Engineer: The target is a DUF982 domain-containing protein from Mesorhizobium: MMDNKPFEKPVVVELGHVGKYREIRSTQEAAECLMTVWPLNRGPRHRDALDTCLKVLEGYRSTADARRALVEAAKESDVLVPDERLSDGKLPERKLPEDKLH

The starting design is a 69-residue minibinder: SLEERALRYMRIIIRMFRRRIIRAARRKGLSPEEAKEYFRRRLSKARNEEELIDYFLDVASRLLQVLEQ

Structure prediction before any mutation:
């Protein structure tokens, strides 16, 4: 049985396009993001986070360890949305330039 | 042991990527069980934790590419 308790507090990352935020709420979601949509400017924290997430899902590590490791990977790739930008639980709105093409 | 960890990682892959495993199996003319055994065997070749993570990422990448091809 996988141990996939929710994080005490979601981790919000900006992945893909500018202004596209993703709330990561659990170890399984973290592992999925780390494997599928993580930026190319990844490094050793990305590998550490994936290893930690897998150990948490196996029941060897705490969910808090996975969350902490995910935050470090997000900082490493400059995709972490800090808590102060989420002060009432809303993500900051970003304005994207309108495309003049159809 | 390393082999026990490879089996657990394979169970995670099956739970996370079940539909993609079935689709990949159909593209190769394999049963779902044959496809699972193919991926299990690849993970079991790892000789240390570093290789196990590398092989896990390789399997996941291959499964994700099924939709793009």
């Amino acid at each position: 049985m996988m141990d996939n308790k929710p994080f005490e507090k979601p981790v919000v990352v900006e992945l893909g396009h500018v202004g596209k935020y993703r709330e990561i709420r659990s170890t399984q979601e973290a592992a999925e993001c780390l494997m599928t949509v993580w930026p190319l400017n990844r490094g050793p924290r990305h590998r550490d986070a994936l290893d930690t997430c897998l150990k948490v899902l196996e029941g060897y590590r705490s969910t808090a360890d996975a969350r902490r490791a995910l935050v470090e990977a997000a900082k490493e790739s400059d995709v972490l949305v800090p808590d102060e930008r989420l002060s009432d639980g809303k993500l900051p709105e970003r304005k994207l330039p309108e495309d003049k093409l159809h | 042991s390393l082999e026990e960890r490879a089996l657990r990682y394979m169970r995670i892959i099956i739970r996370m990527f079940r539909r993609r495993i079935i689709r990949a199996a159909r593209r190769k003319g394999l049963s779902p069980e044959e496809a699972k055994e193919y991926f299990r065997r690849r993970l079991s070749k790892a000789r240390n934790e570093e290789e196990l993570i590398d092989y896990f990422l390789d399997v996941a990448s291959r499964l994700l590419q099924v939709l793009e091809q």

How does it sit on the target?

Analyst: It has no reliable placement. Every structure and outcome here is computed, with a prediction rather than an assay deciding each verdict. Each step makes replacements in the best binder so far, the baseline, and is compared with it.

Engineer: True or false: D54G, in helix 3, binds less tightly than the starting design.

Analyst: True, as predicted. Glycine removes a negative charge and tends to loosen helices, but neither version is placed well enough to show a cause. D54 stays.

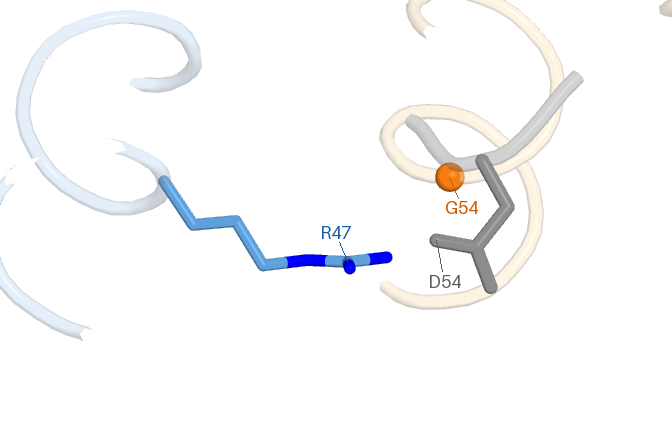
D54G, with the old side chain gray, the new residue orange and target R47 blue. In every panel, a dashed line is a polar contact in that particular model; the text counts only contacts that most of the models share.

Engineer: Does E68R, at the end of helix 3, make the binder less sticky?

Analyst: No, it is predicted to be about equally sticky. Reversing this charge leaves the placement uncertain, and the baseline is unchanged.

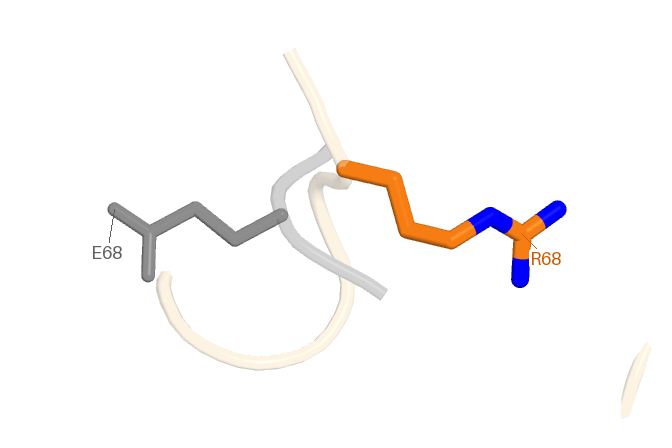
E68R, with no target residue near enough to draw.

Engineer: Do R15K and F17N, in helix 1, improve affinity?

Analyst: No, predicted affinity drops. Lysine keeps the positive charge, while asparagine trades an aromatic ring for a small polar group. There are no dependable contacts to separate their effects, and both are discarded.

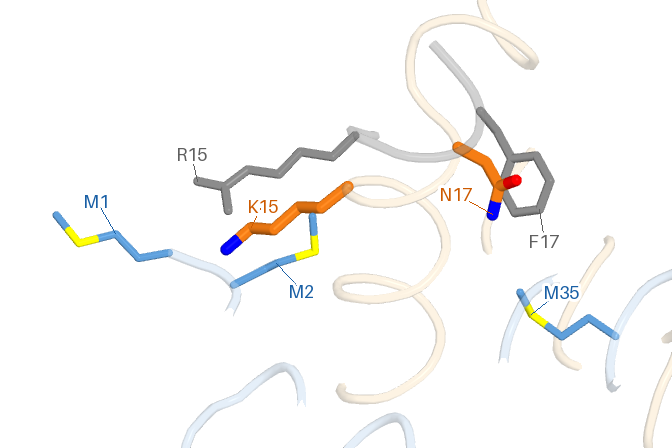
R15K and F17N with target M1, M2 and M35.

Engineer: Is M16R with F17Y an upgrade or a downgrade?

Analyst: A predicted downgrade, so neither is kept. Both make hydrophobic positions in helix 1 more polar, though without a settled pose that is only a possible reason.

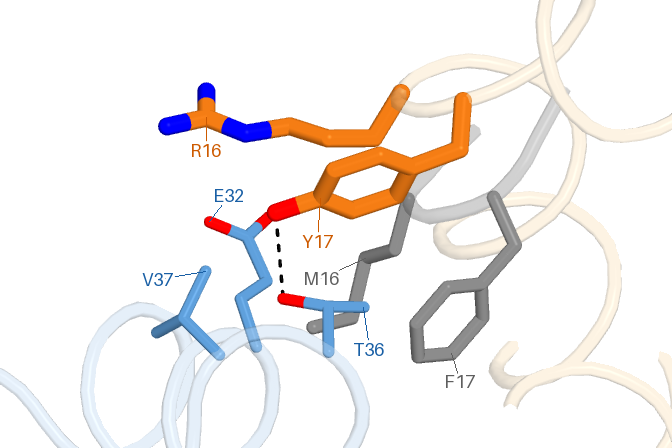
M16R and F17Y with target E32, T36 and V37, the old binder laid onto the new pose.

Engineer: True or false: V66I weakens binding.

Analyst: False; computed binding is roughly equal. The extra carbon near the end of helix 3 leaves the pose unresolved, and V66 stays.

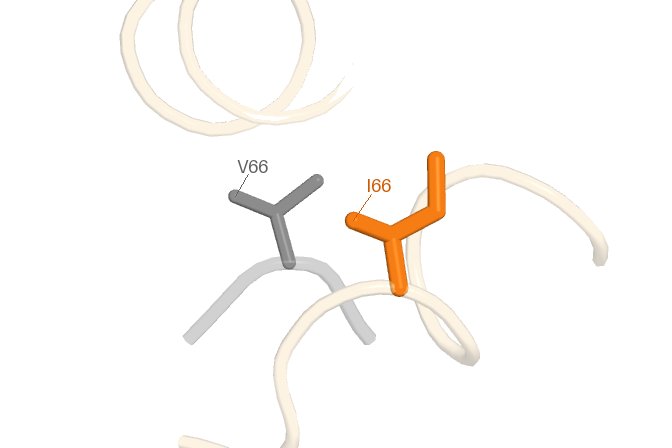
V66I, with no target residue close enough to show.

Engineer: Is the binder less sticky with Y9S, I12Y, R15I and F56L?

Analyst: Yes, less sticky in the prediction. Helix 1 loses one ring, gains another and sheds a charge, while helix 3 loses a ring. No trustworthy contacts single out a cause, and the set is dropped.

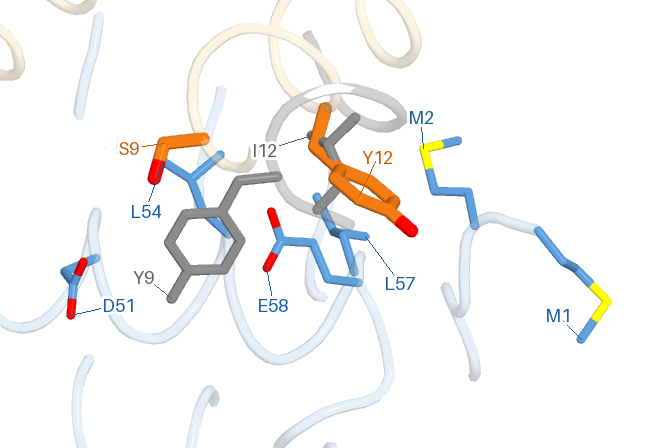
I12Y and Y9S with target M1, M2, D51, L54, L57 and E58.

Engineer: Do I12M, M16Y, E50D and L57Y raise affinity?

Analyst: No, modelled affinity falls. Helices 1 and 3 each take on a bulky tyrosine, which may be hard to fit, but the placement is too uncertain to tell. None carries forward.

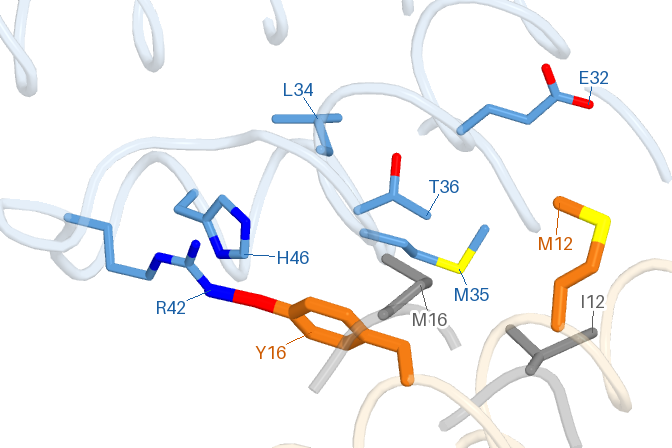
M16Y and I12M with target E32, L34, M35, T36, R42 and H46, the old binder laid onto the new pose.

Engineer: Upgrade or downgrade: F17L alone?

Analyst: A computed downgrade. Leucine is still hydrophobic, so the size or flat shape of phenylalanine may matter, although no contacts establish that. The starting design remains the baseline.

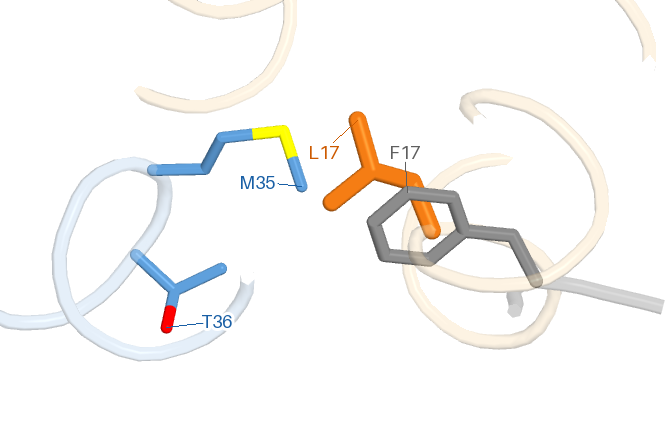
F17L with target M35 and T36.

Engineer: True or false: combining E4A, I13F, V66I and E68R loosens binding.

Analyst: False; predicted binding is tighter, and all four enter the baseline. The binder now has a defined pose, with F13 in helix 1 grazing target M35. The other three make no consistent contact. V66I and E68R each changed little alone, which hints at E4A, I13F or a combined effect.

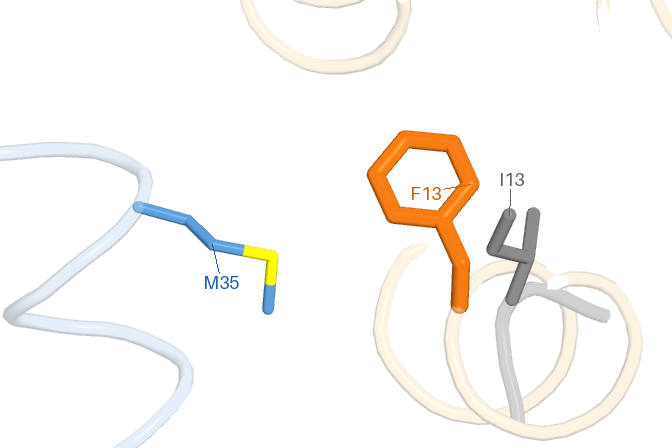
I13F with target M35.

Engineer: Do F13L and M16L make this baseline less sticky?

Analyst: Yes, by prediction, so both are rejected. Binder F13 only brushes target M35, but M16 nestles against target Q28, A31, E32 and M35. With the leucines, the pose becomes uncertain. A branched side chain may follow that helix surface less well than flexible methionine, though this step does not isolate it.

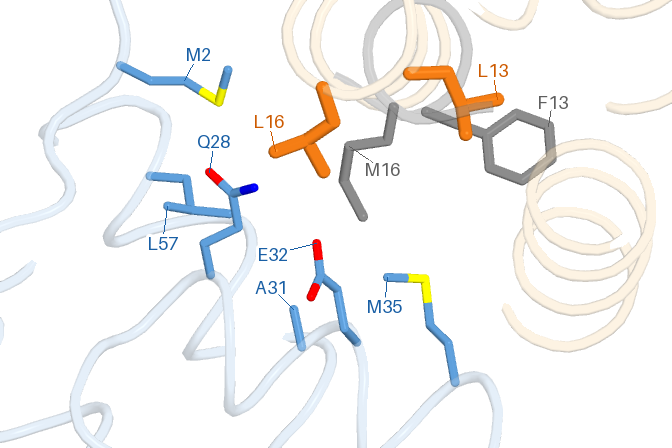
M16L and F13L with target M2, Q28, A31, E32, M35 and L57.

Engineer: Does S61I, in helix 3, improve affinity?

Analyst: No, expected affinity drops. The serine lightly touches target M35, and with isoleucine the binder loses its clear placement. There may be too little room for a larger, branched group. S61 stays.

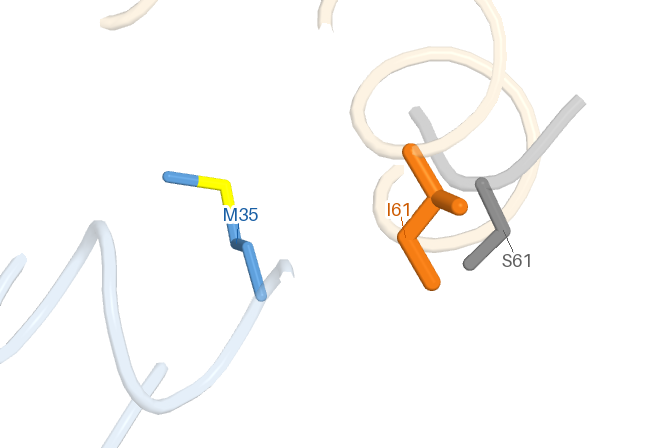
S61I with target M35.

Engineer: Is F17Y on its own an upgrade or a downgrade?

Analyst: A large predicted downgrade. Binder F17 lies against target E32, M35 and T36, and adding one hydroxyl leaves no reliable pose. That group may crowd the patch or be buried without a hydrogen-bond partner. F17 is retained.

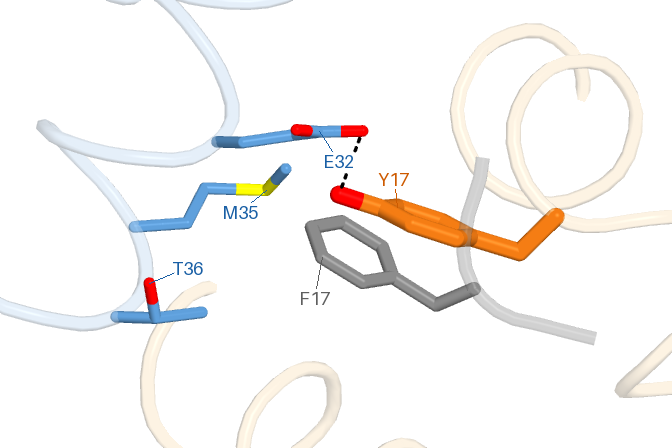
F17Y with target E32, M35 and T36.

Engineer: True or false: R15L, R20H, E50W and F56M together weaken binding.

Analyst: True, modelled binding is far weaker. In the baseline, R15 rests on target M2, E50 forms a salt bridge with target R47, and F56 meets target M35, L50 and L54. Binder R20 has no regular partner. Tryptophan cannot keep the salt bridge, but any of these replacements could contribute to the pose becoming unresolved. All are dropped.

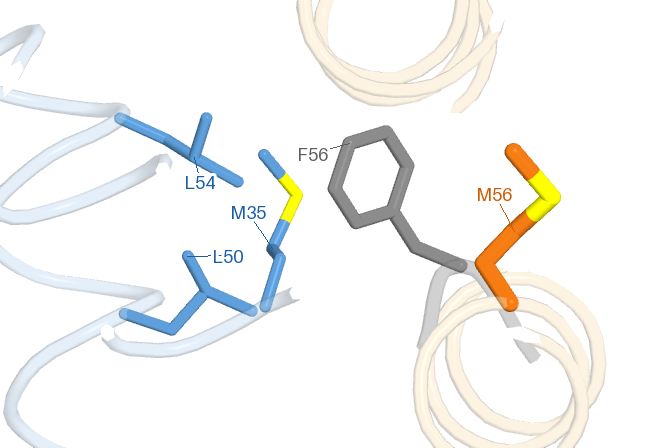
F56M with target M35, L50 and L54.

Engineer: Does F56L alone make the binder less sticky?

Analyst: No, it is predicted to be far stickier and becomes the baseline. Leucine keeps contact with target M35 and L54 while giving up L50, and binder L64 now reaches target T36. The smaller side chain may let helix 3 settle more comfortably. F56L also appeared in an earlier losing set, so its benefit seems to depend on the surrounding sequence.

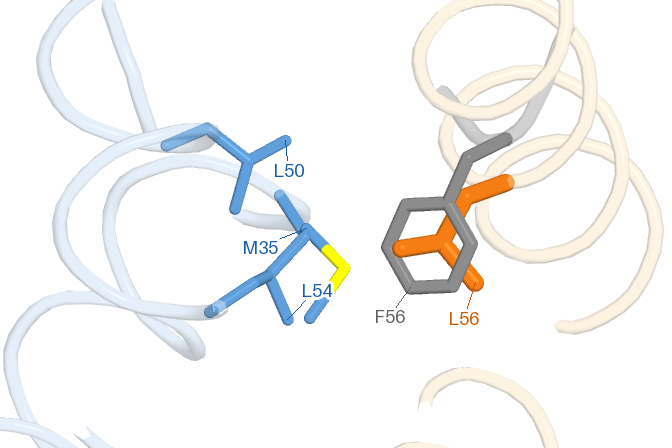
F56L with target M35, L50 and L54.

Engineer: Do F13I and L64P increase affinity?

Analyst: No, computed affinity falls sharply, and neither is kept. The light touch of F13 on target M35 and the packing of L64 against target T36 give way to an uncertain pose. Proline could disrupt helix 3, though losing the ring at position 13 may also matter.

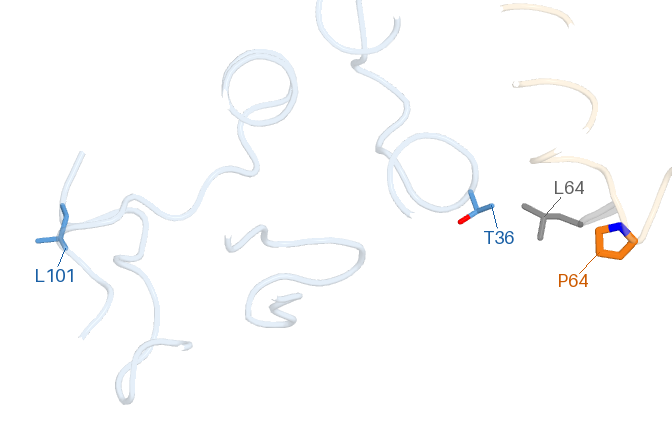
L64P with target T36 and L101.

Engineer: Upgrade or downgrade: L64F with L67F, in helix 3?

Analyst: A large downgrade in predicted binding. Binder position 64 still meets target T36, and position 67 has no lasting contact either way, but binder L56 loses target L54. The rings may shift the helix, although these contacts hardly explain so large a drop. Both leucines stay.

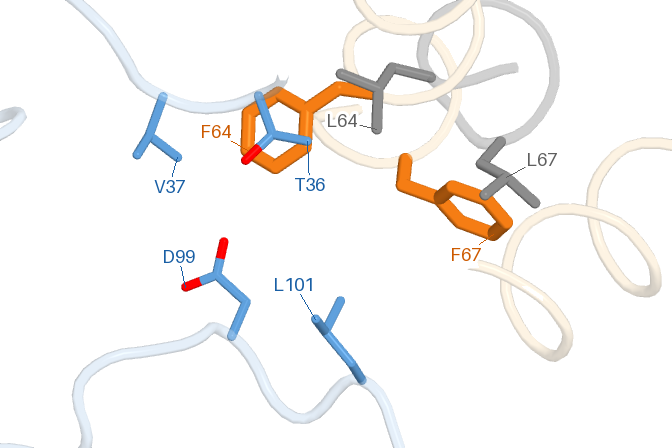
L64F and L67F with target T36, V37, D99 and L101.

Engineer: True or false: the variant with R5E, R15V, F17Y and L64Y binds less tightly.

Analyst: True, far less tightly in the prediction, so the baseline holds. Beforehand, R5 forms a salt bridge with target E58, R15 meets target M2, F17 covers target M35 and T36, and L64 also touches that threonine. Afterwards, no placement is dependable. R5E could repel target E58, and F17Y already fared badly alone, but their shares are unknown.

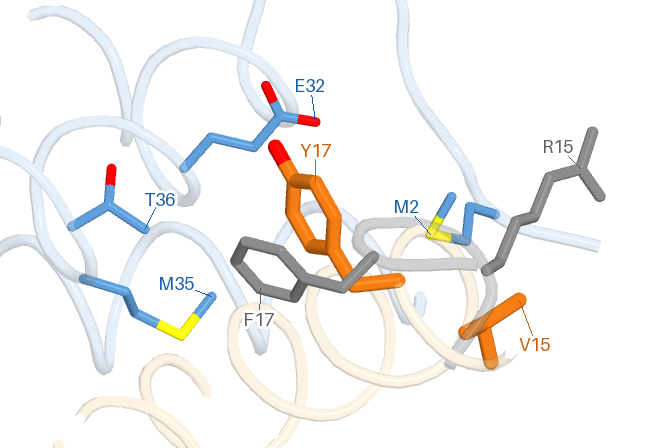
R15V and F17Y with target M2, E32, M35 and T36, the variant laid onto the earlier design's pose.

Engineer: Do I14F, in helix 1, and E49S, in helix 3, reduce stickiness?

Analyst: No, the modelled binder is stickier, and both are kept. Position 14 has no stable target contact before or after. Binder E49 forms a salt bridge with target K55 but lies near the like charge of target D51, and serine has neither interaction. Elsewhere, binder Y9 gains a hydrogen bond to the backbone of target D51, and I53 gains packing against target L50. Binder E50 trades a backbone hydrogen bond to target R47 for a salt bridge, while L56 loses target L54. Relief of repulsion may help, but neither replacement is tested alone.

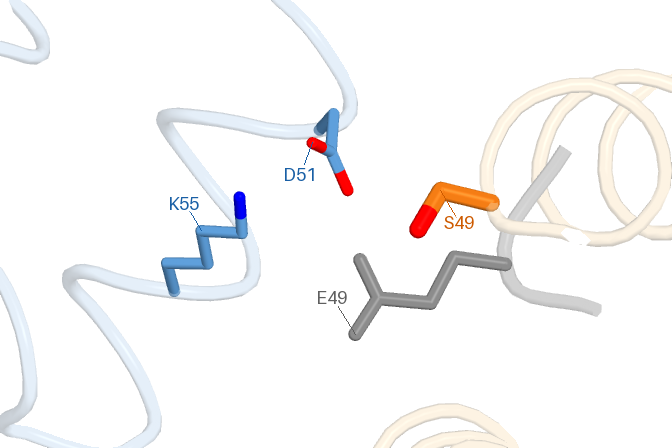
E49S with target D51 and K55.

Engineer: Which design is best overall?

Analyst: This one, carrying E4A, I13F, I14F, E49S, F56L, V66I and E68R: SLEARALRYMRIFFRMFRRRIIRAARRKGLSPEEAKEYFRRRLSKARNSEELIDYLLDVASRLLQILRQ

It has a confidently modelled interface and is predicted to bind far better than the start.

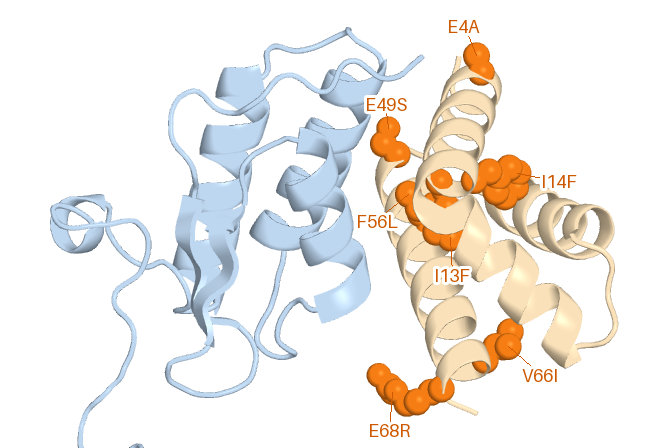
The final complex, with the target pale blue, the binder pale orange and side chains that differ from the start as orange spheres.

Engineer: What does this target want from a binder?

Analyst: The predictions favor hydrophobic packing around target M35, supplied by binder F13, M16 and F17 in helix 1 and L56 and L57 in helix 3. Single replacements give the firmest guidance: phenylalanine at 17, leucine over phenylalanine at 56, and small serine over isoleucine at 61. Aliphatic side chains extend the patch, with binder I12 against target M2, L54 and L57, binder I53 against target L50, and binder L64 against target T36.

Around that patch, the predicted interface pairs acidic binder E50 and D54 with target R47, basic binder R8 with target E58, and binder Y9 with target D51 through hydrogen bonds.

The predictions disfavor tyrosine or leucine at binder position 17 and glycine at 54. Replacing M16, or putting proline or an aromatic ring at 64, also looks unfavorable, though that evidence comes only from combined replacements.